Q: A tyrosine stands out on the mostly helical binding site of this target, the phosphocarrier protein HPr from Burkholderiaceae.

The target sequence is: MLEEQVYVGGRFGLNGYRSALVATTASRFVSDITCTSHGKAVNAKDVMSVMTLCAPSGTVIRITAIGPDEAQAARALVSVLSADDTV

The starting minibinder, 74 residues long, is: MKEARLIDGFDGERTSFALLAYQAIERYGITSVDEAKSTLLVLARMGDFSERSIAIIQDSDFVSEVLDIYRADQ

What kind of evidence is there for comparing candidates?

A: Both the structures and the changes in binding are computed, and none has been checked by experiment. Each candidate is built on the best design so far, the template, and compared with it.

Q: Is the binder's S53Q variant predicted to be stronger than the start?

A: No, equivalent, so the template stays. Binder S53, in helix 4, has no steady target contact. The longer glutamine reaches target Y17, to no evident benefit.

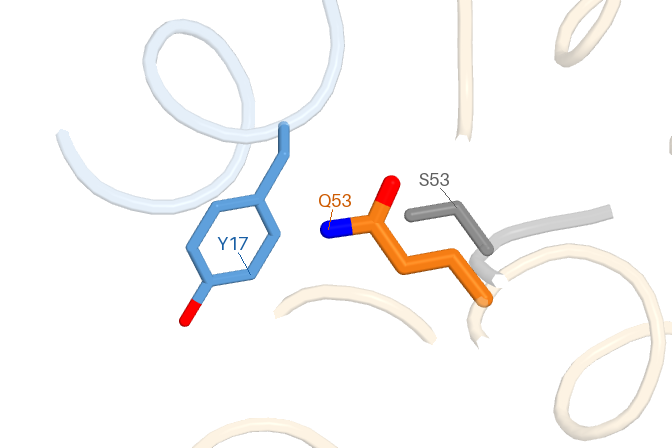
S53Q beside target Y17, with the old side chain gray, the new one orange and the target blue. Dashes in these pictures mark polar contacts in a single prediction; some don't hold up in repeat predictions, and the text doesn't count them.

Q: Can I order L20F without worrying about losing binding?

A: Yes, predicted binding holds steady, though the template keeps leucine. Either side chain rests against target V47 from helix 2, which suggests room for hydrophobic groups of different shapes.

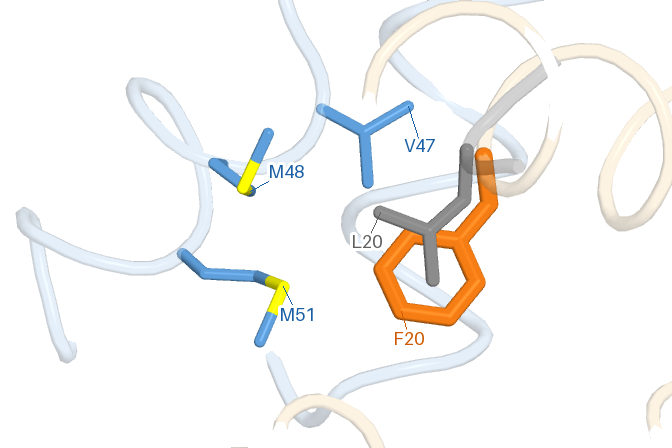
L20F with target V47, M48 and M51.

Q: If S16P were made, would you expect a stronger or weaker binder?

A: Stronger, by prediction, and it becomes the template. Binder S16, in helix 2, touches target A20 and hydrogen-bonds to T24. Proline gives up that bond but nestles against target Y17, A20 and L21. This largely nonpolar patch probably suits its ring better than a hydroxyl.

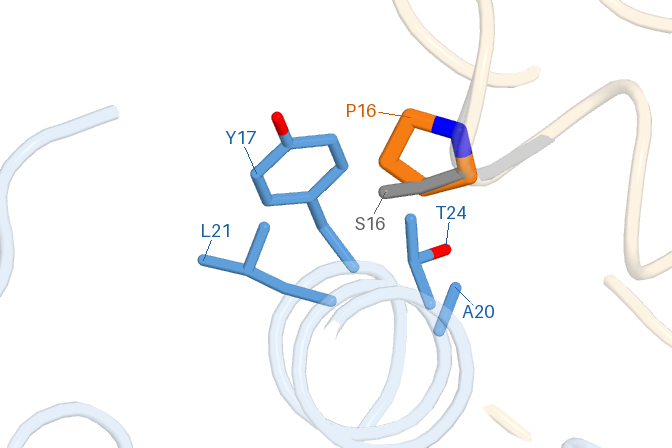
S16P among target Y17, A20, L21 and T24.

Q: Is the F49D candidate modelled as stronger than the template?

A: No, far weaker. The binder's loop residue F49 lies against target G16. Aspartate keeps that contact and hydrogen-bonds to the backbone of target G16 and Y17, but those bonds may not repay the cost of losing the ring and pulling a charge out of water.

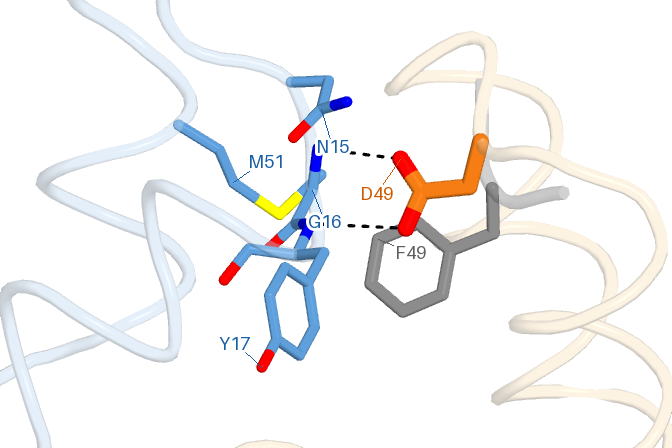
F49D near target N15, G16, Y17 and M51.

Q: Can I order Q23K and expect to keep binding?

A: No, predicted binding drops sharply. From helix 2, binder Q23 hydrogen-bonds to the backbone of target K45 and V47 and touches D46. The lysine candidate cannot be placed reliably. An amide both donates and accepts hydrogen bonds, whereas lysine only donates, which may explain the loss.

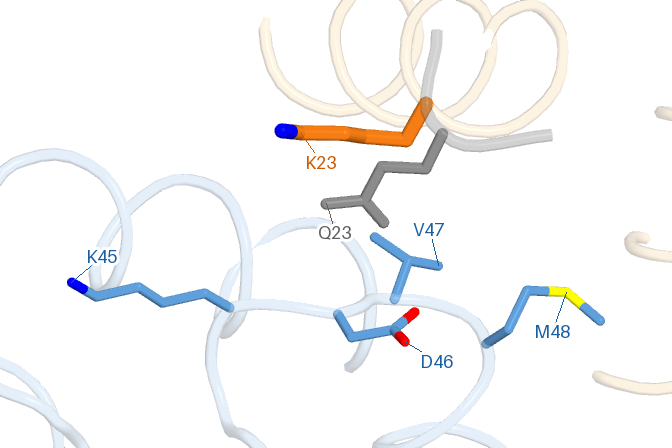
Q23K with target K45, D46, V47 and M48.

Q: With R27W, would you predict a stronger or weaker binder?

A: Much weaker. Binder R27, in helix 2, forms a salt bridge with target D46 and leans on M48. Tryptophan's placement is uncertain, but a rigid, neutral ring presumably substitutes poorly for a flexible, charged chain.

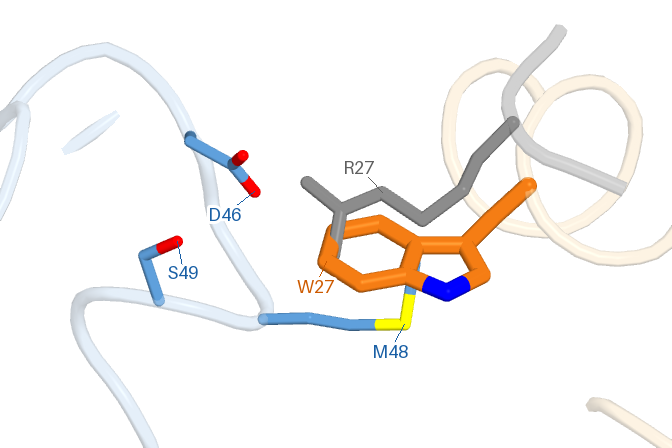
R27W near target D46, M48 and S49.

Q: Is F49W expected to bind more strongly than the template?

A: No, about equally, so phenylalanine stays. Tryptophan extends this loop position's contact from target G16 to Y17, A20 and M51 as well. A larger aromatic seems to fit, but touching more of the target need not help.

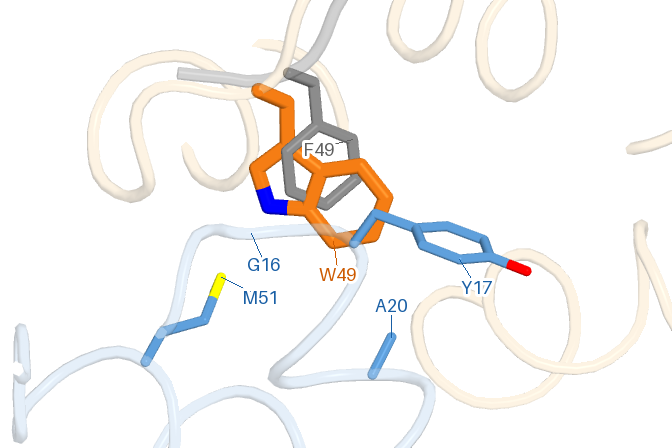
F49W with target G16, Y17, A20 and M51.

Q: Could I order I7F without risking binding?

A: Yes, binding is predicted to improve, and the replacement joins the template. Binder I7, in helix 1, meets target T24 and S27. Phenylalanine keeps both and reaches target R28, plausibly covering more of that helix with its flat face.

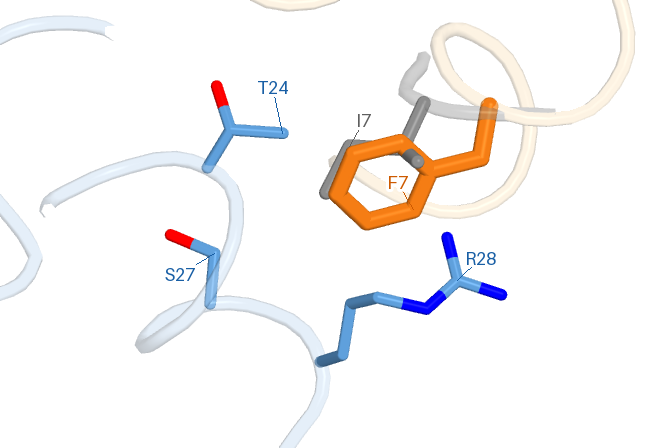
I7F beside target T24, S27 and R28.

Q: If L19A were made, would the modelled binder be stronger or weaker?

A: Far weaker. Binder L19, in helix 2, sits against target A23, T24 and V47, bridging separate helices. The alanine candidate has no dependable bound arrangement. A methyl group is probably too short to fill that space.

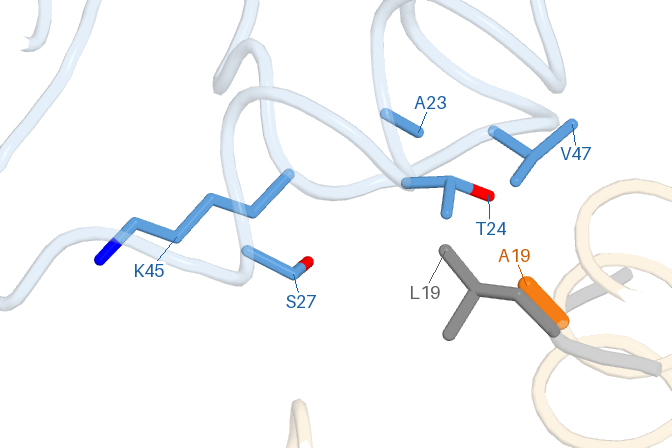
L19A among target A23, T24, S27, K45 and V47.

Q: Is E3Y predicted to be stronger than the template?

A: Yes, much stronger, and it carries forward. The binder's loop residue E3 only grazes target S27, while tyrosine settles against it. Trading a mobile charge for a broad ring may help, though this contact hardly explains so large a gain.

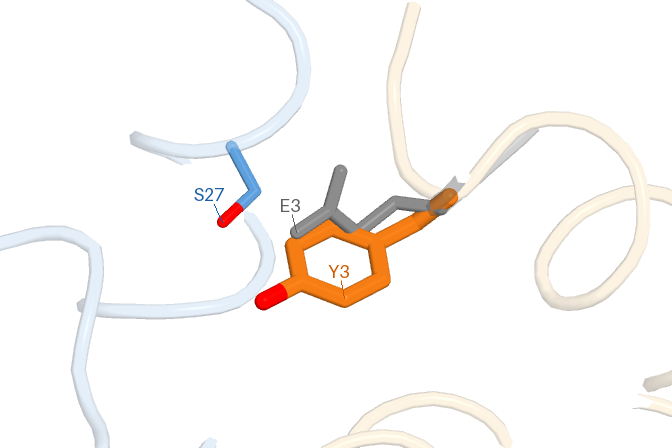
E3Y beside target S27.

Q: Can I order S53Q on this template without losing binding?

A: Yes, binding is expected to hold, and the template is unchanged. As before, glutamine reaches target Y17 where serine has no lasting contact, and that touch appears to add little.

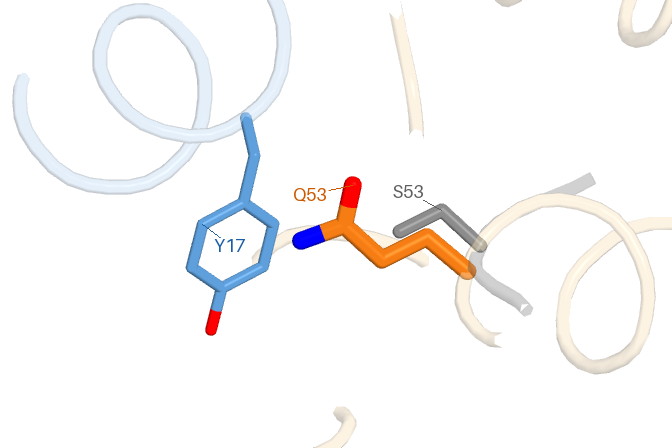
S53Q with target Y17.

Q: Would you expect Y28F to make a stronger or weaker binder?

A: Neither; the prediction is comparable, so tyrosine remains. Binder Y28, in helix 2, brushes target M48, and phenylalanine makes fuller contact. The hydroxyl seems to matter little.

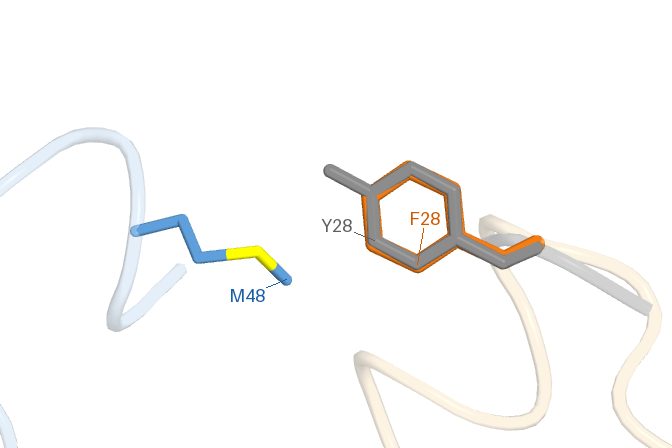
Y28F beside target M48.

Q: Is the candidate with G47Y and F49S computed to be stronger?

A: No, weaker. Binder G47, in helix 3, shares a backbone-to-backbone hydrogen bond with target G16, whereas tyrosine lies against target M51 and C54. Serine loses the hold that binder F49 has on target G16. Elsewhere, binder L20 gains target M51, and binder T15 leaves target T24. Disruption around target G16 is a plausible cause, but neither replacement can be blamed alone.

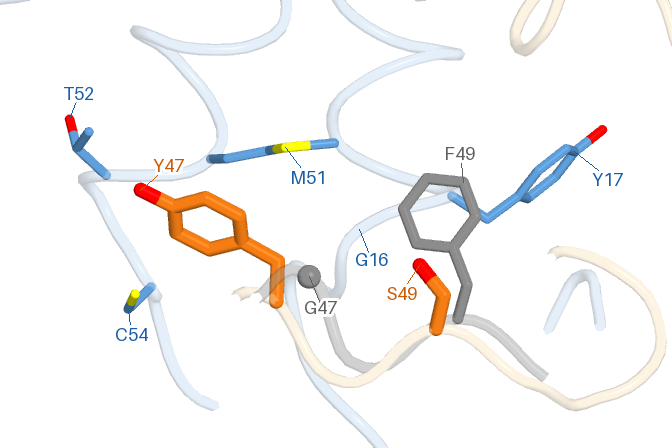
G47Y and F49S with target G16, Y17, M51, T52 and C54.

Q: Can I order F17L together with L20F without sacrificing binding?

A: Yes, predicted binding improves, and both enter the template. These helix 2 positions keep their respective partners, target Y17 and V47. Meanwhile, binder E13 gains a backbone hydrogen bond to target Y17, binder F49 reaches target M51, and binder T15 loses target T24. The pair may subtly reseat the binder. L20F alone is neutral on the starting design, but no candidate isolates F17L, so the credit stays with the pair.

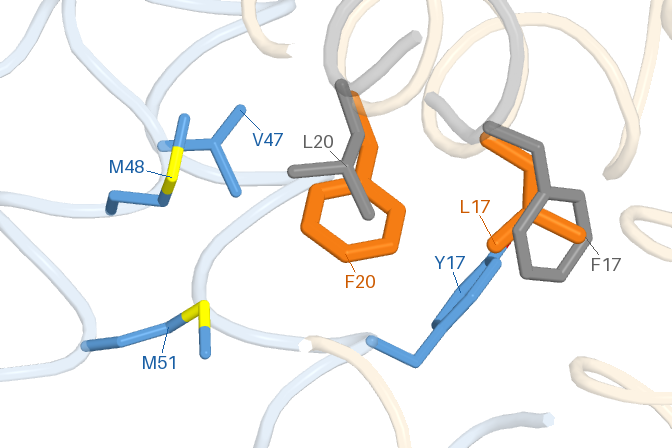
F17L and L20F with target Y17, V47, M48 and M51.

Q: If I57L were made, would you predict stronger or weaker binding?

A: Neither; it is comparable, and the template stands. Neither side chain at this helix 4 position steadily touches the target.

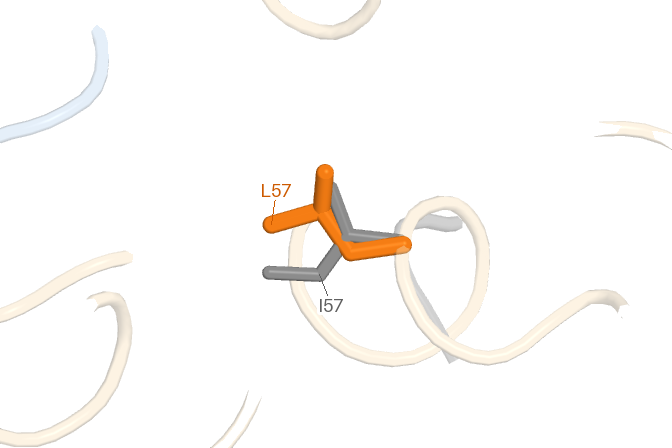
I57L, with no target residue near enough to draw.

Q: Is the candidate combining Y3H and L17Y modelled as stronger?

A: No, weaker. Histidine only skims target S27, where binder Y3 sits snugly. The binder's new tyrosine at 17 still touches target Y17, but binder E13 loses its backbone bond to that residue, while binder T15 regains target T24. Either replacement, or both, could be responsible.

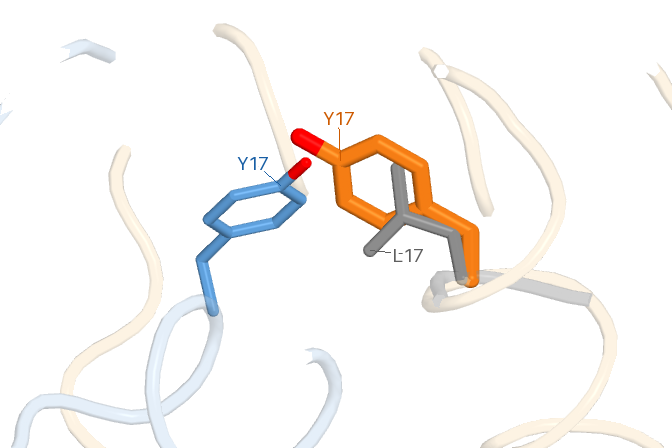
The binder's L17Y beside target Y17.

Q: Can I order M1S without worrying about binding?

A: Yes, it should hold steady by prediction, and the template keeps methionine. At the binder's N-terminus, M1 rests on target R28 and F29. Serine instead hydrogen-bonds to the backbone of target S27, apparently an even trade.

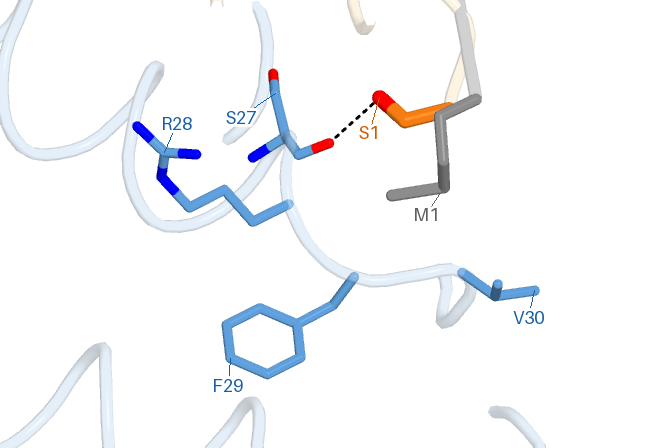
M1S near target S27, R28, F29 and V30.

Q: Which design comes out best overall?

A: The one carrying E3Y, I7F, S16P, F17L and L20F. It is predicted to bind far better than the start, with a confidently modelled interface.

Its sequence is: MKYARLFDGFDGERTPLALFAYQAIERYGITSVDEAKSTLLVLARMGDFSERSIAIIQDSDFVSEVLDIYRADQ

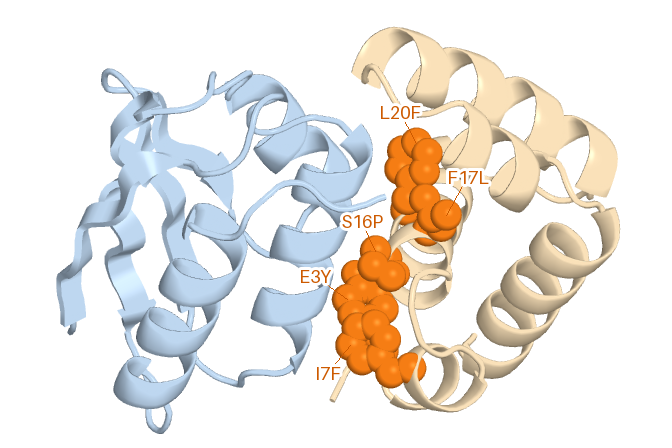
The final complex, with the target pale blue, the binder pale orange and side chains that differ from the start as orange spheres.

Q: So what does this target want from a binder?

A: The predictions favor a largely nonpolar face on binder helix 2: proline at 16 against target Y17, A20 and L21, leucine at 19 spanning target A23, T24 and V47, and the pairing of L17 with F20. Alongside it, they favor glutamine at 23 to bond with the target backbone, and arginine at 27. That arginine keeps its contact with target M48 in the final design, though its salt bridge is no longer evident.

Aromatic rings are favored at binder positions 3 and 7, around target S27, and either phenylalanine or tryptophan serves at 49, by target G16. Binder G47 bonds to that same glycine and seems worth keeping, although it is never changed alone.

The predictions argue against shrinking binder L19 to alanine, putting lysine at 23, tryptophan at 27 or aspartate at 49, and making either paired replacement G47Y with F49S or Y3H with L17Y. The replacements at binder positions 1, 28, 53 and 57 leave modelled binding about the same, even where they add a contact.